# Antibody Fv variants against a DUF4145 domain-containing protein

The target was a bacterial DUF4145 domain-containing protein: MDKEFLKEAVDCFEIGANRAAIIMTWILAMDHLFAYILAHKLTDFNEALSKDKGVKISSVFQRDDFSEIKETKFIELCRAAGIISNDVRKILDQKLGTRNSCAHPSGVTVNKSKVIDFIEDLVANIILKFPV

The starting Fv, with VH and VL each numbered sequentially, was: VH: EVQLVQSGAEVKKPGSSVKVSCKASGGIFSDYSISWVRQAPGQGLEWMGGINAYFDLANYAQKFQGRVTITADESTSTAYMELSSLRSEDTAVYYCARQKVQTPSGFSWGQGTLVTVSS VL: NFMLTQPHSVSESPGKTVTISCTRSSGSIGRKYLYWYQQRPGSAPTTVIYRGNERASGVPDRFSGSIDSSSNSASLTISGLKTEDEADYYCQSYGLVFVRGVFGGGTKLTVL

Backbone model:
């Protein structure tokens, strides 16, 4: 369970480190999905991955293998494998856009309400929806 | 089917504290989100605070910050709400309610505990 | 900080349909955070709807919940009204991580 990671994201939010809270929450959500796939959906994921010519690996066996897959491709593969619904894919695409905006020094301002919604949406739709 | 059983009614003097218990008849306490809600005579429901035991997170309504403490004893499956510096306007029925975090099916409510604050 | 506003009272005849509104003052009303409770006089509340539109166990199909994002409101709809539906009804916004349990002011439903 990713309780410690979530607590760190909440701690960032509480001290006003809004961009850090979003980035930490995104990392938590991706790590959770990697663990879910490794535990429950590995065959389905690898089947979809093997058909994709744009990724240099043809299968994953362990957590670190996911680092070889760009996040946009990873989300696409999860949908193609039937691991996530189209609604979840849309949520992840939107949240990835928010995360990318927060990672740039040119800096989108993110208010507390948006951070709250970001954290709550990923917890509800990823952490709780895909139990490891 | 889980029942929430709360401690009995209490009569308190202004300035004192009250600690209300809420015991579940089963289940692992760390799977639940728990709320404390009060209702003054003839009034609506007022959220006081709660804990998400699954994520180990707690929040309190701003009105009660500094006066309310919500705790849990997992070994006895019992949650507690302690309200200090009691005033006459704290006279109310105090409810606990809980639901599972991962597989929510709505809150189950305790029977309520009347706390009367009088001089 | 936000408020949930409900009408003080609503009334309707047996067999008819009533809708109770719950409007959020600021920030988006989220389906996954919206709950409805029924409270009869002298009793503890019971959950009717959780997460915007899910019926709690034992709640009849004639109770339904919905969200209207354009008006930033939730609705509890009760069709085929029965005299036993006469109660106070409360909406609540309740978060998973940031536990903030804001209640609406409550609505007294009278079945005439």
């Amino acid at each position: 369970m990713d309780k410690e990671f979530l607590k760190e994201a909440v701690d960032c939010f509480e001290i006003g480190a809004n961009r850090a809270a979003i980035i930490m929450t995104w990392i938590l959500a991706m790590d959770h999905l990697f663990a879910y796939i490794l535990a429950h959906k590995l065959t389905d994921f690898n089947e979809a991955l093997s058909k994709d010519k744009g990724v240099k690996i043809s299968s994953v066996f362990q957590r670190d293998d996911f680092s070889e897959i760009k996040e946009t491709k990873f989300i696409e593969l999860c949908r193609a494998a039937g691991i996530i619904s189209n609604d979840v894919r849309k949520i992840l695409d939107q949240k990835l856009g928010t995360r990318n905006s927060c990672a740039h020094p040119s800096g989108v301002t993110v208010n507390k309400s948006k951070v709250i919604d970001f954290i709550e949406d990923l917890v509800a739709n990823i952490i709780l929806k895909f139990p490891v | 089917e889980v029942q929430l059983v709360q401690s009995g009614a209490e009569v308190k003097k202004p300035g004192s504290s009250v600690k209300v218990s809420c015991k579940a008849s089963g289940g692992i306490f760390s799977d639940y989100s728990i709320s404390w809600v009060r209702q003054a005579p003839g009034q609506g429901l007022e959220w006081m605070g709660g804990i998400n035991a699954y994520f180990d997170l707690a929040n309190y309504a701003q009105k009660f910050q500094g006066r309310v403490t919500i705790t849990a004893d997992e070994s006895t499956s019992t949650a507690y709400m302690e309200l200090s510096s009691l005033r006459s306007e704290d006279t109310a029925v105090y409810y606990c309610a809980r639901q599972k975090v991962q597989t929510p099916s709505g809150f189950s409510w305790g029977q309520g505990t009347l706390v009367t604050v009088s001089s | 900080n936000f408020m949930l506003t409900q009408p003080h009272s609503v009334s309707e005849s047996p067999g008819k349909t009533v809708t109770i509104s719950c409007t959020r003052s600021s920030g988006s009303i989220g389906r996954k955070y919206l709950y409805w409770y029924q409270q009869r006089p002298g009793s503890a509340p019971t959950t009717v709807i959780y997460r915007g539109n899910e019926r709690a166990s034992g709640v009849p199909d004639r109770f339904s919940g919905s969200i209207d994002s354009s008006s930033n409101s939730a609705s509890l709809t009760i069709s085929g009204l029965k005299t036993e539906d006469e109660a106070d009804y409360y909406c609540q916004s309740y978060g998973l991580v940031f536990v903030r349990g804001v209640f609406g002011g409550g609505t007294k439903l009278t079945v005439l």

All structures and binding changes below were predicted by computation, not measured.

## Round 1: VL Val97→Tyr/Phe98→Met

VL Val97 lay against target Leu6, Ile119 and Val123, and VL Phe98 against Val10, Phe13, Ile116 and Ile119. Both also touched target Glu120 and hydrogen-bonded to it through their backbones. The variant was predicted to bind far less tightly than its parent, the starting design. It could not be placed reliably, perhaps because the new side chains fitted this hydrophobic surface poorly.

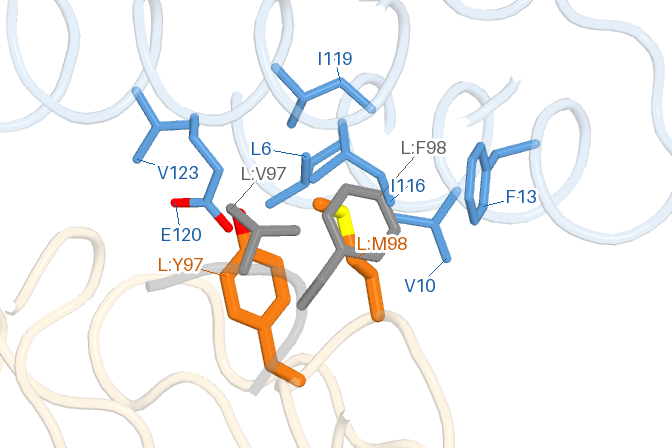
VL Val97→Tyr/Phe98→Met, with old side chains gray, new ones orange and target residues, including Leu6, Phe13 and Glu120, blue. Throughout, dashed lines are the polar contacts of just the one model drawn; the description keeps to bonds found in a majority of the models.

## Round 2: VH Phe55→Asn

VH Phe55 rested on target Leu6, Val123 and Ile127. Relative to the parent, asparagine sharply lowered predicted affinity. No dependable binding mode emerged, and a small polar amide was probably a poor substitute for a ring among aliphatic side chains.

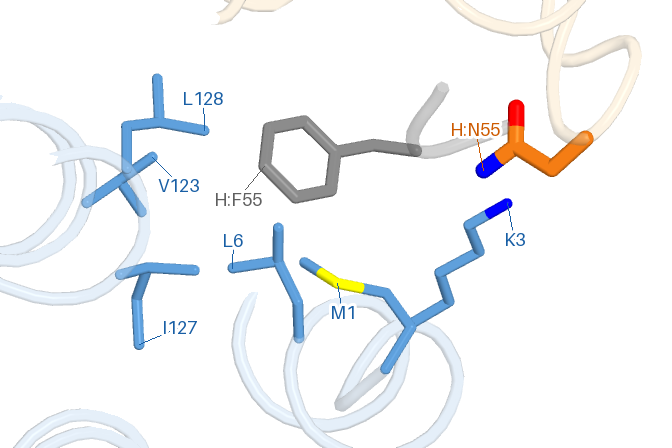
VH Phe55→Asn, overlaid on the parent's pose, near target Leu6, Val123 and Ile127.

## Round 3: VL Tyr33→His/Phe98→Lys

VL Tyr33 touched target Glu120 and hydrogen-bonded to Asp121, while VL Phe98 covered the patch around target Phe13. These replacements appeared highly unfavorable to modelled binding. The variant's position was uncertain. Burying a lysine charge may have been costly, though its effect was not separated from the histidine's.

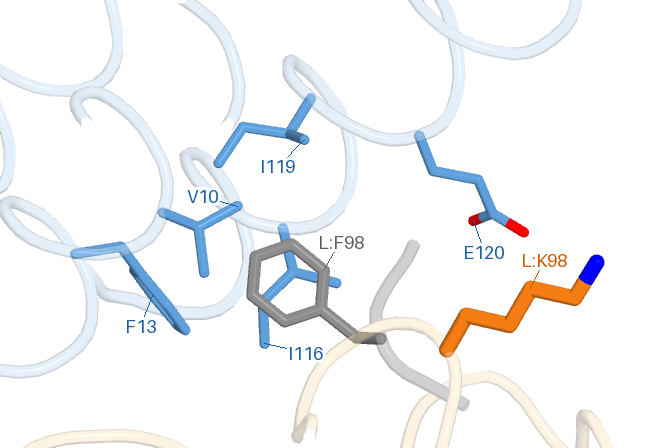
VL Phe98→Lys beside target Val10, Phe13, Ile116 and Ile119.

## Round 4: VL Gly95→Leu/Leu96→Val

In CDR-L3, Gly95 only grazed target Glu120, while Leu96 made a backbone hydrogen bond to it and contacted target Ala124 and Leu128. The variant was predicted to bind far more tightly and became the parent.

VL Leu95 now met target Ile116, whereas VL Val96 kept only a faint contact with Glu120. VL Tyr33 gained target Ile116 and a hydrogen bond to Asp117, VL Arg100 formed a salt bridge with target Glu14, and VL Val97 lost target Ile119. Added hydrophobic packing and a less flexible loop may have outweighed the losses, but neither replacement was tested alone.

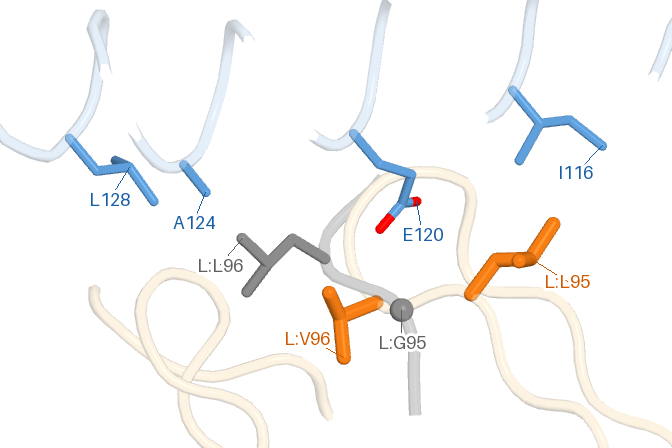
VL Gly95→Leu/Leu96→Val with target Ile116, Glu120, Ala124 and Leu128.

## Round 5: VH Tyr54→Phe/Phe55→Tyr

VH Tyr54 leaned on target Leu128, and VH Phe55 on target Leu6, Val123 and Ile127. Exchanging the two rings lowered computed affinity against the parent.

VH Phe54 kept Leu128 and added a backbone hydrogen bond to target Lys3, while VH Tyr55 traded Ile127 for Lys3. A hydroxyl at position 55 may have suited the nonpolar patch poorly.

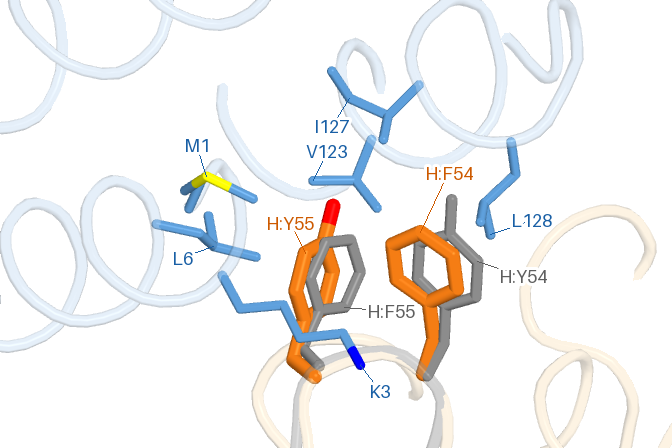
VH Tyr54→Phe/Phe55→Tyr near target Lys3, Leu6, Ile127 and Leu128.

## Round 6: VL Tyr33→Val/Val97→Arg

VL Tyr33 contacted target Ile116, Asp117 and Glu120, and VL Val97 contacted Glu120 and Val123. Placed in the parent, the pair seemed very harmful to predicted binding. The complex was too uncertain to assign contacts. Valine lacked tyrosine's reach and hydroxyl, and arginine was plausibly too long and too polar for position 97.

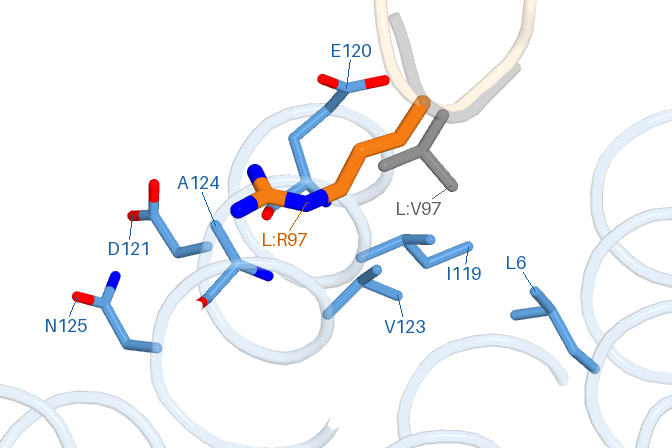
VL Val97→Arg, superimposed on the parent's pose, with target Leu6, Glu120 and Val123.

## Round 7: VH Asp56→Lys/VL Val97→Asn

VH Asp56 made a backbone hydrogen bond to target Lys7, as VL Val97 did to target Glu120. The variant was expected to bind much more weakly than the parent. It had no trustworthy pose; repulsion from Lys7 and lost hydrophobic packing at VL 97 were both possible causes.

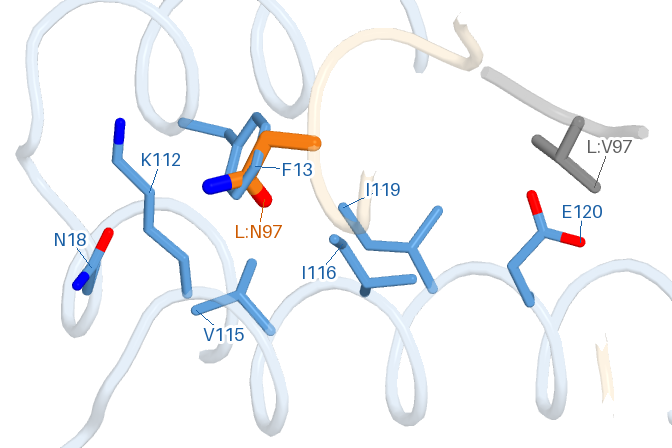
VL Val97→Asn, overlaid on the parent's pose, with target Phe13, Ile116, Ile119 and Glu120.

## Round 8: VL Tyr33→Arg/Val96→Ile

VL Tyr33 lay over target Ile116 and Glu120 and hydrogen-bonded to Asp117, while VL Val96 only brushed Glu120. With the parent as baseline, the replacements reduced predicted affinity.

VL Arg33 kept Ile116 and formed a salt bridge with Asp117 but left Glu120. VL Ile96 gained a backbone hydrogen bond to Glu120, while VL Phe98 lost its own and VL Lys32 lost a salt bridge to target Asp121. The new bonds apparently did not repay these losses.

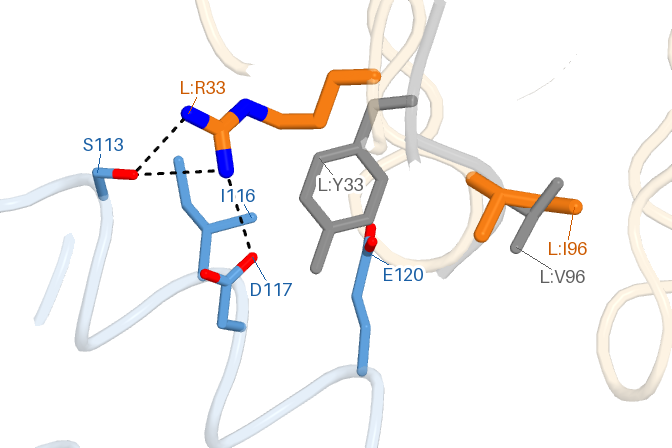
VL Tyr33→Arg/Val96→Ile beside target Ile116, Asp117 and Glu120.

## Round 9: VH Leu57→Tyr/VL Leu95→Asn

VH Leu57 skimmed target Lys7 and Val10, and VL Leu95 sat against target Ile116. Together the replacements looked strongly unfavorable to computed binding.

VH Tyr57 packed more fully on Lys7 and Val10, and VL Asn95 hydrogen-bonded to target Glu120. However, VL residues 95 and 33 both lost Ile116, and VL Val97 lost its backbone bond to Glu120. New polar contacts may have competed with the loop's backbone for that carboxylate.

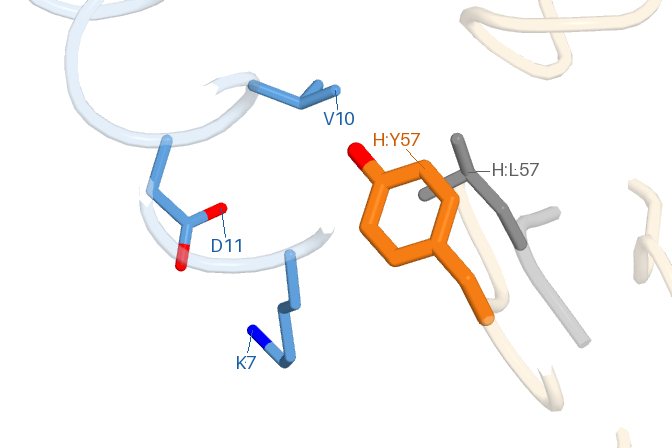
VH Leu57→Tyr near target Lys7, Val10 and Asp11.

## Round 10: VH Ala53→Leu

VH Ala53 had no persistent contact with the target. The variant was predicted to bind about as tightly as the parent, which was retained. Leucine made no lasting contact either, so the position probably lay outside the interface.

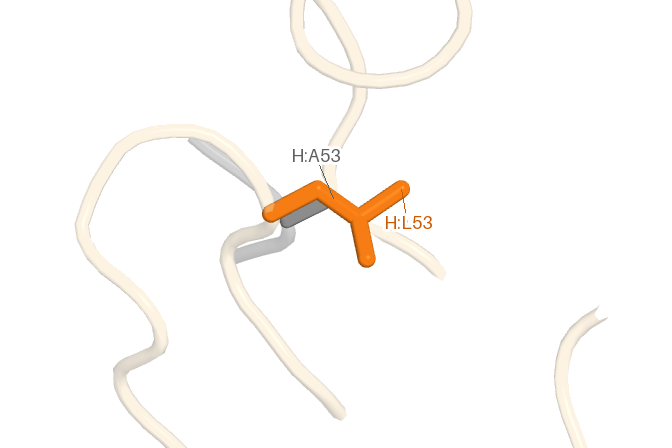
VH Ala53→Leu, with no target residue near enough to show.

## Round 11: VH Tyr54→Leu/VL Leu95→Ser

VH Tyr54 touched target Leu128, and VL Leu95 touched target Ile116. The replacements left modelled affinity below the parent's.

VH Leu54 still reached Leu128, but VL Ser95 scarcely met Ile116 or Glu120. Weaker packing at position 95 was a plausible cause, as in round 9, despite new salt bridges elsewhere to target Lys3 and Asp117.

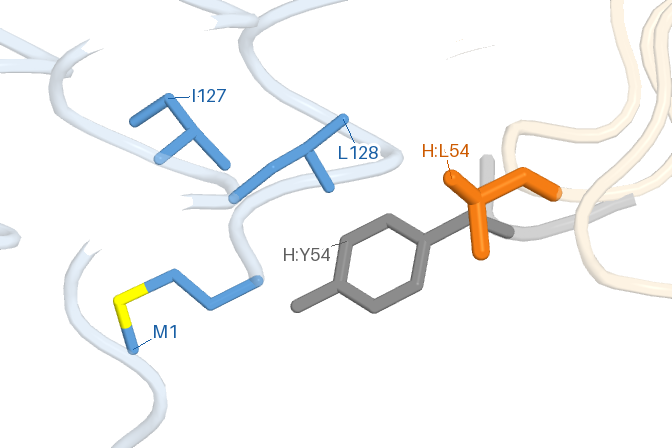
VH Tyr54→Leu with target Met1, Ile127 and Leu128.

## Round 12: VL Arg100→Ile

VL Arg100 formed a salt bridge with target Glu14. Isoleucine here appeared unfavorable to predicted binding. It found no stable partner, and VH Phe55 also lost target Ile127. The charge pair had probably been contributing.

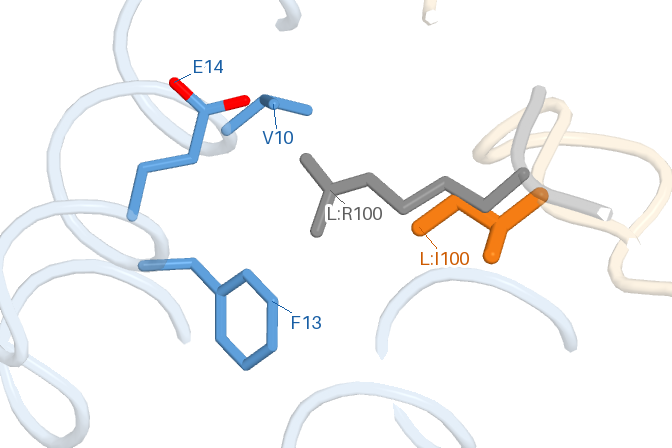
VL Arg100→Ile near target Val10, Phe13 and Glu14.

## Round 13: VH Lys100→Leu/VL Val96→Ile

VH Lys100 made no consistent target contact, and VL Val96 just reached target Glu120. The resulting complex was predicted to be tighter than the parent's, and both replacements were carried forward.

VH Leu100 also stayed clear of the target, while VL Ile96 made a backbone hydrogen bond to Glu120. VL Leu95 gained Glu120, VL Val97 gained target Leu6, and VL Tyr33 moved from target Ile116 and Asp117 to Asp121. The loops may have settled more favorably, but Ile96 was also in the lower-ranked variant of round 8, and neither replacement could be credited alone.

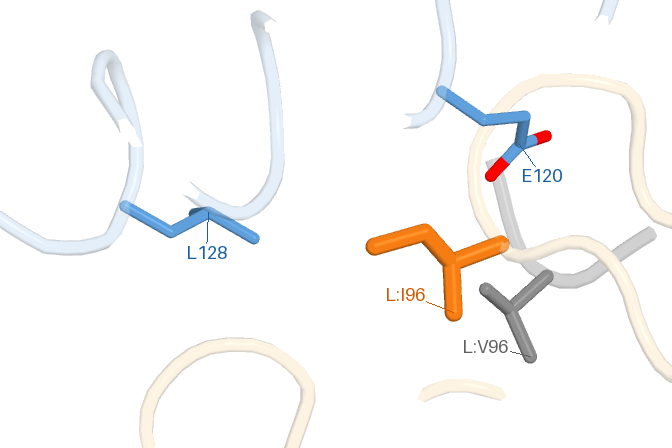
VL Val96→Ile with target Glu120 and Leu128.

## Round 14: VL Ile96→Thr

VL Ile96 engaged target Glu120 through its backbone. Compared with the new parent, threonine greatly lowered predicted affinity.

That hydrogen bond disappeared, as did VH Phe55's contact with target Leu128 and VH Asp56's salt bridge to target Lys7. Since similarly sized valine had been tolerated without the bond, threonine's polarity may have disturbed the packing that shaped the loop.

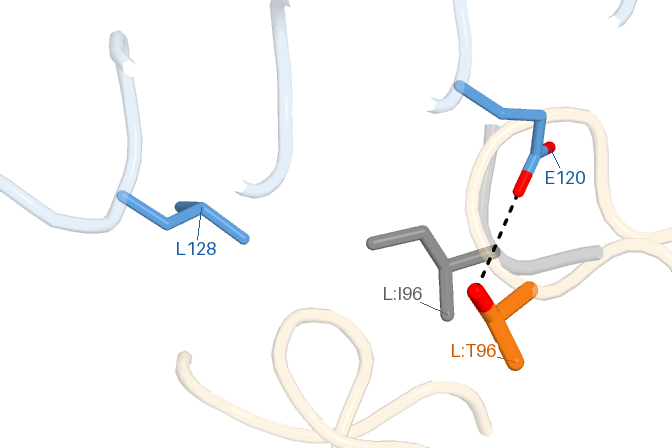
VL Ile96→Thr with target Glu120 and Leu128.

## Round 15: VL Phe98→His

VL Phe98 covered target Val10, Phe13, Ile116, Ile119 and Glu120. In the parent, histidine seemed severely detrimental to modelled binding.

It kept all of these except Val10 and added a hydrogen bond to Glu120, so its contacts hardly explained so large a drop. Burying a smaller, polar ring probably cost more than the bond returned.

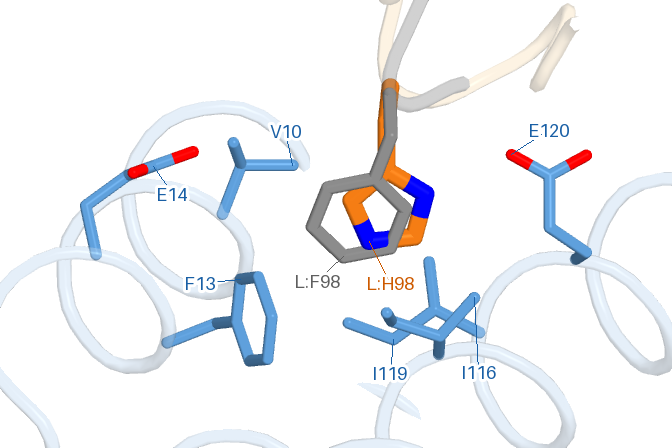
VL Phe98→His beside target Val10, Phe13, Ile119 and Glu120.

## Round 16: VH Pro104→Met

VH Pro104, in CDR-H3, had no sustained target contact. The methionine variant was predicted to bind more tightly than the parent and was kept.

VH Met104 reached target Ala124 and Leu128. VH Gln102 gained a hydrogen bond to the target backbone at Leu128, and VL Tyr33 at Glu120 and Asp121. The long nonpolar side chain probably covered enough surface to help offset contacts lost with target Val10 and Ile127.

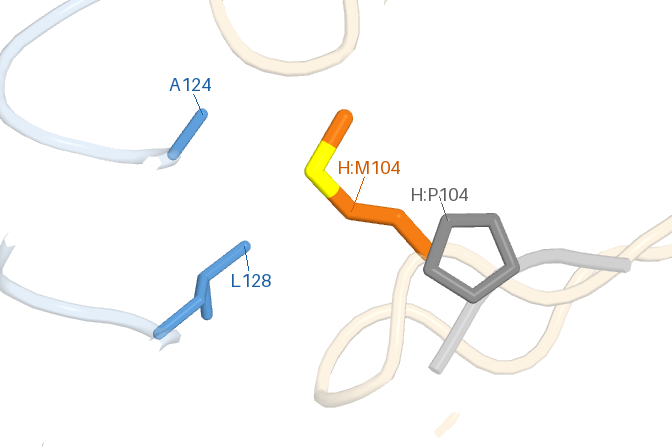
VH Pro104→Met with target Ala124 and Leu128.

## Final design

The round 16 variant was the best overall, with far stronger predicted binding than the start. It carried VH Lys100→Leu/Pro104→Met and VL Gly95→Leu/Leu96→Ile.

Its sequence was: VH: EVQLVQSGAEVKKPGSSVKVSCKASGGIFSDYSISWVRQAPGQGLEWMGGINAYFDLANYAQKFQGRVTITADESTSTAYMELSSLRSEDTAVYYCARQLVQTMSGFSWGQGTLVTVSS VL: NFMLTQPHSVSESPGKTVTISCTRSSGSIGRKYLYWYQQRPGSAPTTVIYRGNERASGVPDRFSGSIDSSSNSASLTISGLKTEDEADYYCQSYLIVFVRGVFGGGTKLTVL

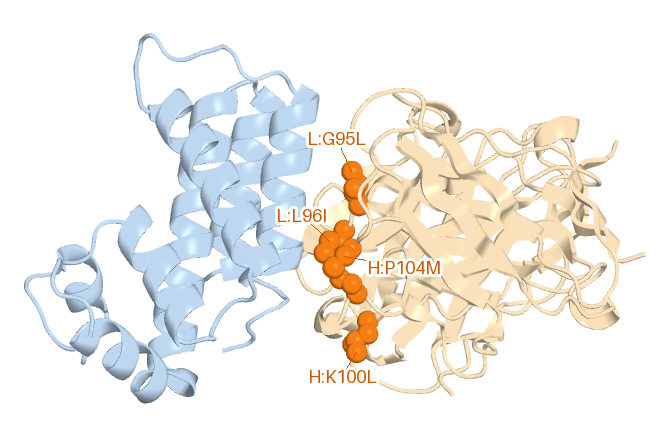
The final complex, with the target pale blue, the binder pale orange and side chains that differ from the start as orange spheres.

## What the predictions favored

CDR-L3 carried the core of the interface, with backbone hydrogen bonds from VL 96–98 to target Glu120. The predictions favored nonpolar side chains along this stretch: leucine at 95, isoleucine at 96, compact valine at 97 and phenylalanine at 98, although 95 and 97 were only varied in pairs. They also favored VH Phe55 against target Leu6 and Val123, and VH Met104 against Ala124 and Leu128. Around this core, they supported keeping VL Arg100 near target Glu14 and, on paired evidence only, VL Tyr33.

The clearest thing to avoid was a polar or charged residue at VH 55 or VL 95–98. Every variant that introduced one had weaker predicted binding, even when it gained a hydrogen bond.